The target is a CoA-binding domain-containing protein from Veillonella.

Target sequence: MTPKEALTKKVWAVLGATGRKEKFGYKIYACLRDHGYTVYPVNPNVNEIDGATCYASLHDLPEVPEVVDFVVPEAVGLQALDDCKALGISVVWLQPGADKPAVVAKGKELGLEVIQDCVLVQI

Starting minibinder sequence: SDPSRTRRRLRGDLERYKAQGMTADEAFNLLLRNASELKGMDRTREGRRALRDLKIYAEVLFSDF

Predicted structure:
Amino acid sequence: MTPKEALTKKVWAVLGATGRKEKFGYKIYACLRDHGYTVYPVNPNVNEIDGATCYASLHDLPEVPEVVDFVVPEAVGLQALDDCKALGISVVWLQPGADKPAVVAKGKELGLEVIQDCVLVQI
Amino acid sequence: SDPSRTRRRLRGDLERYKAQGMTADEAFNLLLRNASELKGMDRTREGRRALRDLKIYAEVLFSDF
């Protein structure tokens, strides 16, 4: 799946979203939201971003997202791939720096569609 | 030339520069000086967009999450 094909999907989660507006976890979340996507922010350390509920995990989301955007360190990303598989989430978008070789390899091993690109570039 | 192959190679160069301990600015400036593919790109609208995209990619790559 190409980045442009993934951007036709409407329901997203941003793993590593934050309320700190200088962070790319915020900028990516806000960019998707402001382009009309349904975007669920996910971060166990954050309760709310710009008035929207931030969820502690992918398991807590009110619907299954079509794409999960990864803005997290390697260890968190590796665990979240297992969650994606268990929840039936088939497309994972690894932002620059979240795409360590082990994360990419595990996503492919699990049979997930792995995208290595930046939403801020492709949107 | 193949723009997608060039983009992947330049992104790979940025990853290597980060691994070598460069800052984002050092890595991007080194790429601008040394990559023949980028010479003259600032002269067209399409080339300027590609340079902006590469800079955005570098900034995200070099950020801490």

All structures and binding outcomes here are computed rather than measured, and may be mistaken.

## Round 1: D53→I

The mutation D53→I replaces an aspartate in helix 3 of the binder that rests against V121, in a helix of the target. Predicted affinity decreases sharply relative to the starting design, which remains the running best. The variant cannot be placed reliably on the target, so no contacts can be assigned to the isoleucine and the structural cause is unclear.

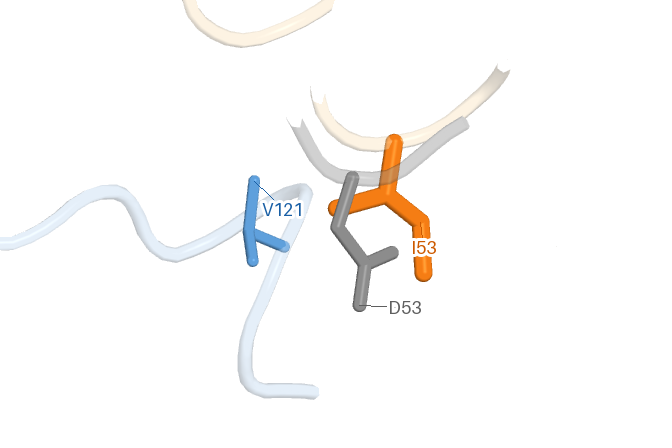
Binder mutation D53→I beside target V121, with the old side chain in gray, the new one in orange and the target residue in blue. Only one of the repeated predictions is pictured each time, with dashes for its possible hydrogen bonds; the text follows the consensus of the predictions, so the two can differ.

## Round 2: D53→V

D53→V puts a smaller hydrophobic residue in place of the same aspartate next to target V121. This variant is predicted to bind much more weakly and is dropped. Its position on the target is again uncertain. Valine and isoleucine both remove a charge and branch close to the backbone, and either feature might disturb this part of helix 3.

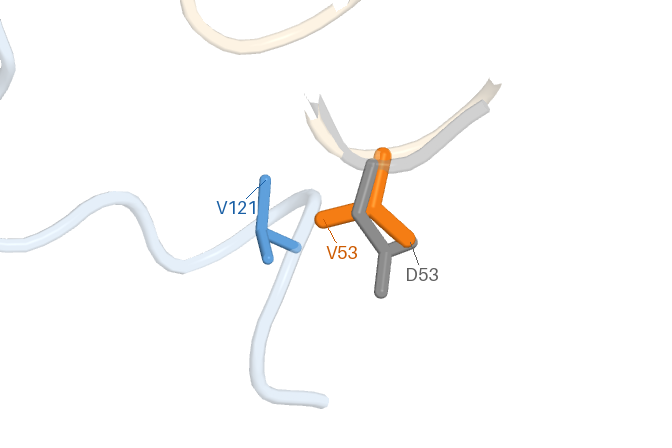
D53→V near target V121, with the variant superimposed on the earlier design's pose.

## Round 3: V60→F and F65→T

V60→F changes a helix 3 valine that touches target F24 and P96, while F65→T changes the binder's last residue, which lies against target loop residues V71, V72, G97 and A98. Together they are predicted to destabilize the complex greatly, and neither is kept.

Binder F60 retains the valine's partners and also reaches target I28, V71, Q95 and C118, whereas T65 holds only V71 and V72. Losing the terminal ring's coverage of G97 and A98 could be costly, as could a bulky ring at position 60, but this round cannot separate the two.

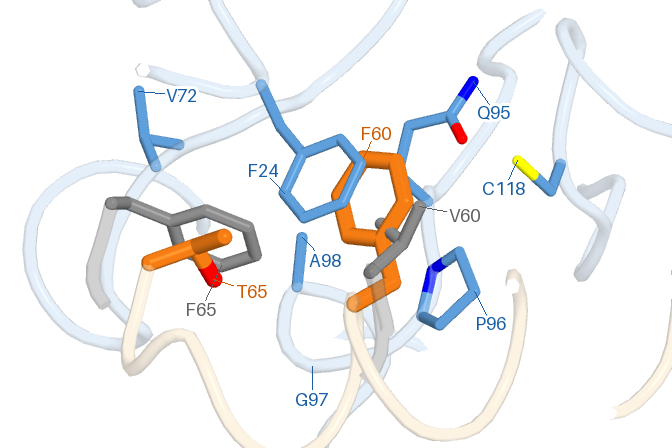
V60→F and F65→T among target F24, V72, Q95, P96, G97, A98 and C118.

## Round 4: V60→M

V60→M substitutes a longer, unbranched side chain for the valine that meets target F24 and P96. Predicted affinity increases, and the variant becomes the running best.

Binder M60 keeps both partners and extends to target I28, Q95, C118 and L120, although binder I56 loses contact with target V121. The flexible methionine probably fills a largely nonpolar recess, between the target's helices and loops, that valine is too short to occupy.

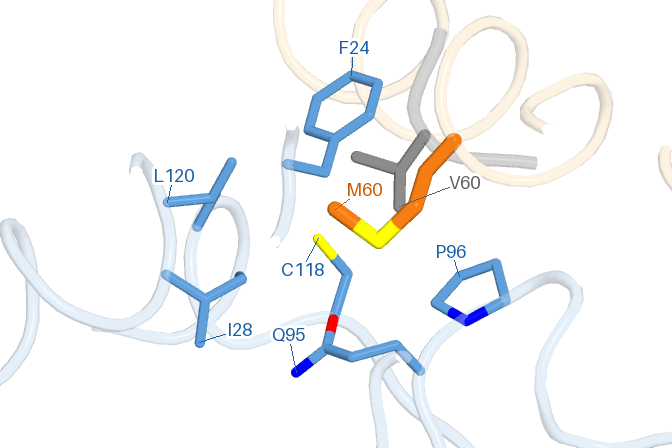
V60→M surrounded by target F24, I28, Q95, P96, C118 and L120.

## Round 5: E59→L

In helix 3, E59→L replaces a glutamate lying against target F24. The mutation is predicted to destabilize the complex severely, so E59 stays. Leucine touches the same phenylalanine, and the contacts do not account for the difference. One possibility is that this position suits a side chain whose stem can meet the ring while its charged tip stays in water.

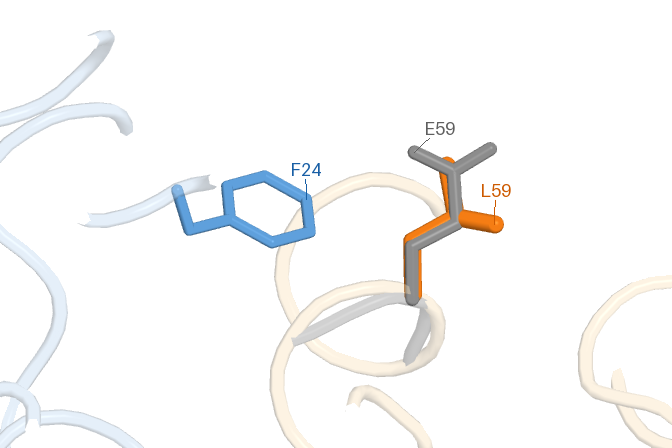
E59→L next to target F24.

## Round 6: R7→L

R7→L alters an arginine in binder helix 1 that only grazes target V121 and Q122. The variant is predicted to bind more weakly than the running best and is set aside. Leucine makes marginal contact with V121, and elsewhere binder Y57 comes against target C118. The mutation appears to give up a long, charged side chain without gaining useful packing at position 7.

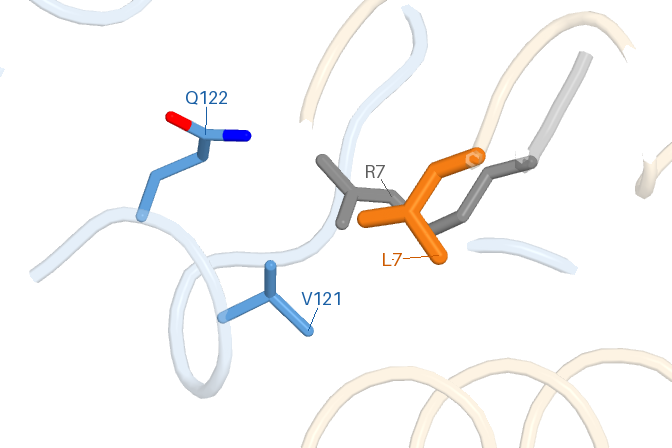
R7→L with target V121 and Q122.

## Round 7: R11→P

R11→P replaces a helix 1 arginine that, in the running best, forms a salt bridge with target loop residue D99. A large decrease in predicted affinity follows, and R11 is retained.

Proline has no persistent contact with the target. Binder Y57 gains a hydrogen bond to target D117 and packing against C118, while binder M60 loses target I28. Loss of the salt bridge is a likely cause, perhaps compounded by proline's tendency to break helices.

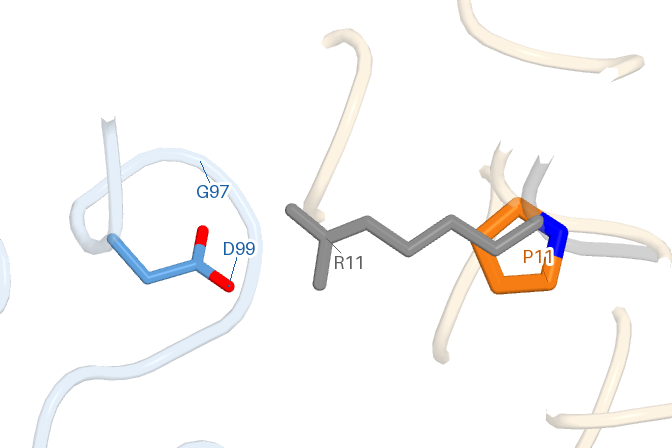
R11→P near target G97 and D99.

## Round 8: R7→W

R7→W introduces a large aromatic side chain where arginine brushes target V121 and Q122. The mutation is predicted to stabilize the complex and joins M60 in the running best.

W7 settles against target P96, which binder L61 no longer packs against. Binder P3 and I56 gain contact with target V121, and binder S4 forms a hydrogen bond to target D117. Aromatic faces pair well with proline rings, so tryptophan may anchor helix 1 on a surface that neither arginine nor leucine engages from this position.

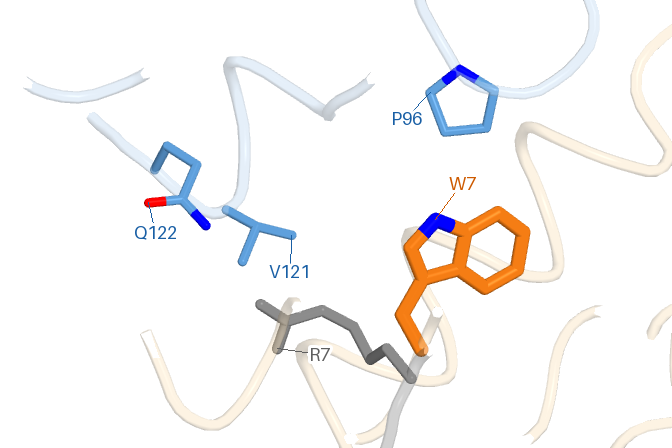
R7→W with target P96, V121 and Q122.

## Round 9: R11→K

R11→K exchanges the arginine paired with target D99 for another positively charged residue. The resulting design is predicted to bind far more weakly and is not carried forward.

Lysine finds no lasting partner on the target. Binder P3 also loses target V121, and binder S4 loses hydrogen bonds to target D117 and Q122. Charge alone seems insufficient here: arginine's reach and broad guanidinium group may be needed to hold D99 and keep the start of helix 1 in place.

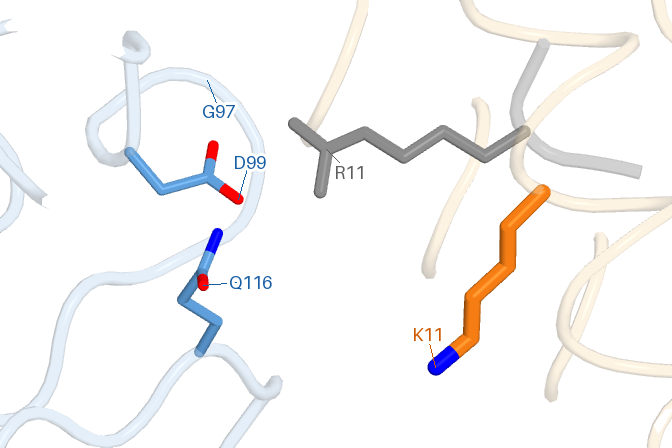
R11→K near target G97, D99 and Q116.

## Round 10: Y57→T

Y57→T shortens a helix 3 residue that lies against target P96, D117, C118 and V121 and hydrogen-bonds to D117 and Q122. Predicted affinity decreases, leaving the running best unchanged.

Threonine reaches only P96. Binder L61 returns to that proline, but P3 and S4 lose their hold on the target. Tyrosine probably suits this mixed surface because it offers both a broad ring for packing and a distant hydroxyl for polar partners.

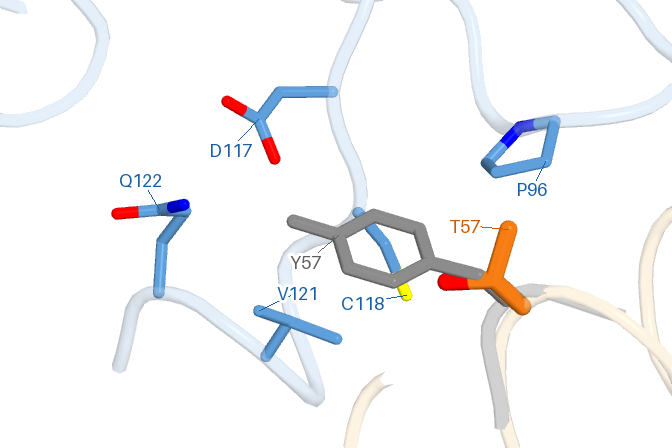
Y57→T facing target P96, D117, C118, V121 and Q122.

## Round 11: M60→F

M60→F places an aromatic ring where methionine contacts target F24, I28, Q95, P96, C118 and L120. This is predicted to destabilize the complex markedly, and methionine is kept.

Phenylalanine has nearly the same neighbors, exchanging L120 for V71. The penalty may therefore lie in shape, with a rigid ring fitting the recess less well than a flexible chain. It also suggests that F60 contributes to the outcome of round 3.

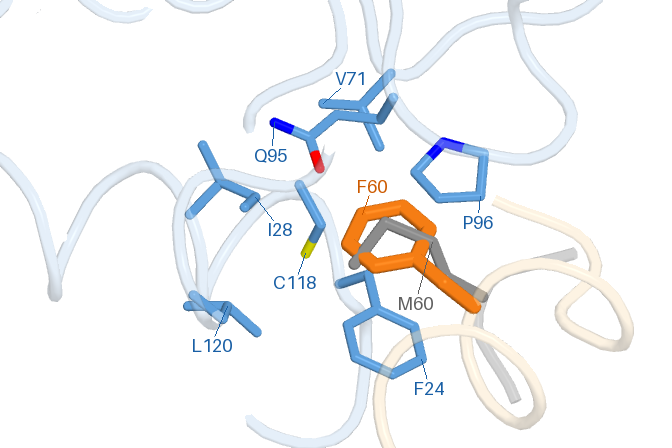
M60→F among target F24, I28, V71, Q95, P96, C118 and L120.

## Round 12: D53→L

D53→L replaces the aspartate beside target V121 with leucine. The variant is predicted to bind more weakly, so D53 remains.

Leucine still touches V121. Binder L61 gains target P96 and binder F65 gains target F24, but P3 leaves V121 and S4 loses its hydrogen bonds to the target. Because leucine is well suited to helices, branching near the backbone cannot explain every result at position 53. The shared problem is more plausibly the replacement of a small, charged residue with a hydrophobic one.

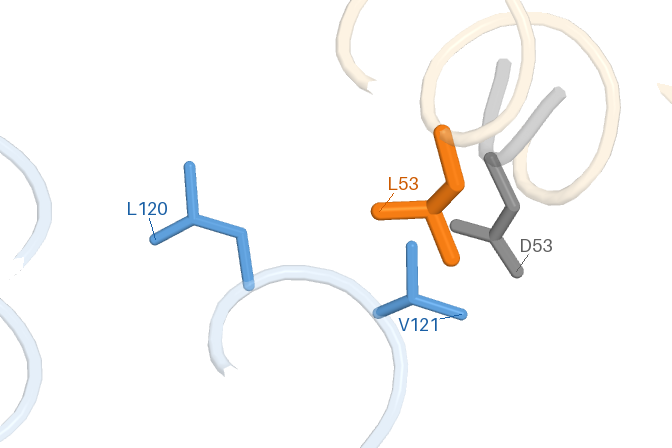
D53→L beside target L120 and V121.

## Round 13: A58→V and D64→P

A58→V in helix 3 is combined with D64→P in the binder's terminal loop, and neither original residue contacts the target consistently. The double mutant is predicted to bind more tightly and becomes the running best.

V58 has no regular target partner either, while P64 meets target G97. Binder F65 gains a backbone hydrogen bond to target K23 and packing against P73. In exchange, binder Y57, M60 and S63 lose target P96, L120 and F24, respectively. Proline may restrict the tail to a useful conformation and valine may act within the binder, but neither can be credited alone.

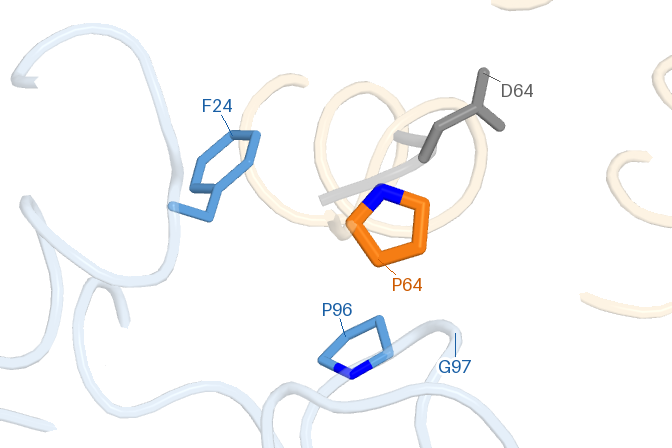
D64→P near target F24, P96 and G97, with the previous binder superimposed on the new pose.

## Round 14: P3→R and L61→Y

P3→R changes a helix 1 proline resting on target V121, and L61→Y changes a helix 3 leucine that skims target P96 and G97. Predicted affinity decreases steeply, and both mutations are discarded.

R3 makes only glancing contact with V121, while binder Y61 and Y57 both pack against P96. Looser packing at the start of helix 1 or crowding around P96 could be responsible, and the pair of mutations leaves this unresolved.

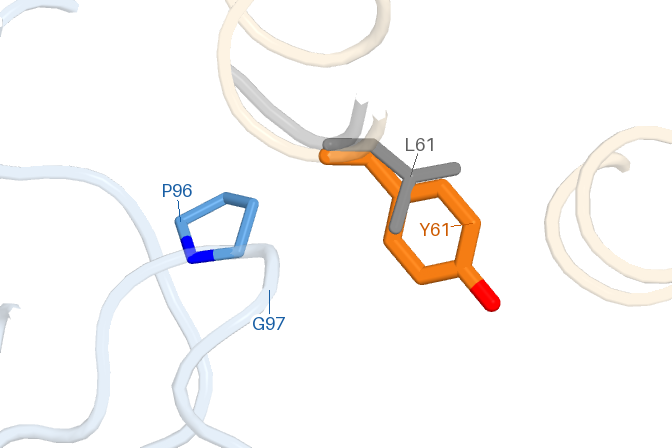
L61→Y with target P96 and G97.

## Round 15: D42→E and P64→D

D42→E lengthens a binder loop residue with no sustained target contact, and P64→D restores aspartate where proline touches target G97. Predicted affinity is essentially unchanged, and the running best keeps D42 and P64.

Neither new residue engages the target steadily. Binder Y57, M60 and S63 recover the contacts lost in round 13, while S4 loses its hydrogen bond to target D117 and F65 loses target P73. These shifts may roughly cancel. P64 thus seems dispensable when V58 is present, although compensation by E42 cannot be excluded.

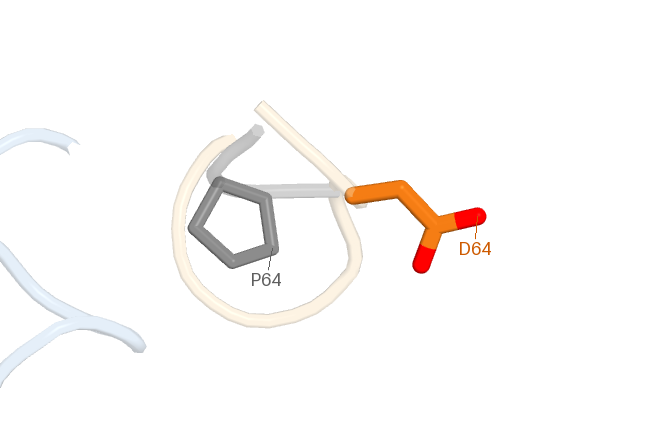
P64→D, with the previous binder superimposed on the new pose and no target residue near enough to be drawn.

## Round 16: P3→R

P3→R, now on its own, replaces the proline that sits against target V121. The mutation is predicted to destabilize the complex and is not adopted.

Arginine again scarcely reaches V121. Binder S4 and Y57 lose their hydrogen bonds to target D117, and target P96 trades binder W7 for Y57 and L61. A compact proline may help seat the start of helix 1. The larger penalty in round 14 suggests that L61→Y adds a cost of its own, at least alongside R3.

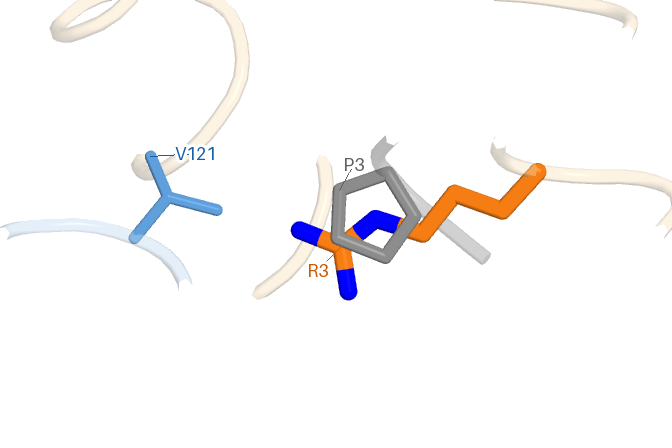
P3→R beside target V121, with the previous binder superimposed on the new pose.

## The resulting design

The best design overall comes from round 13 and carries R7→W, A58→V, V60→M and D64→P. It is predicted to bind much more tightly than the starting design, and its interface is modelled with confidence.

Final sequence: SDPSRTWRRLRGDLERYKAQGMTADEAFNLLLRNASELKGMDRTREGRRALRDLKIYVEMLFSPF

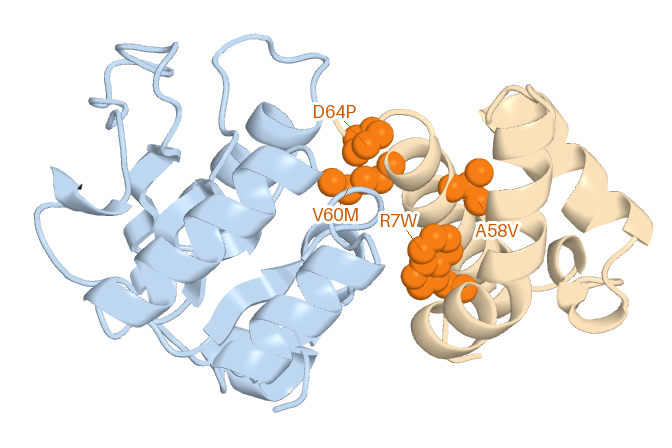
The whole final complex, with the target in pale blue, the binder in pale orange and side chains that differ from the start as orange spheres.

## What the predictions favor

On binder helix 3, the predictions favor a flexible methionine at position 60 against target F24, I28, Q95 and P96. They also favor tyrosine at 57, which hydrogen-bonds to target D117 and packs against C118 and V121, and acidic residues at 53 and 59, despite their nonpolar target neighbors. Binder I56 covers target L120 and V121, and F65 spans target V71, V72, P73 and A98, though neither is varied alone. V58 and P64 are favored as a pair, with their separate roles uncertain.

On helix 1, the preferred residues are proline at 3 against target V121, tryptophan at 7 against target P96 and arginine at 11 for the salt bridge to target D99. Binder S4 adds a hydrogen bond to target D117.

The predictions argue against branched hydrophobic residues at binder position 53, leucine at 7 or 59, phenylalanine at 60, threonine at 57, arginine at 3, and lysine or proline at 11. Added hydrophobic bulk appears to increase predicted affinity only where its shape suits the target surface and the binder's key polar residues are preserved.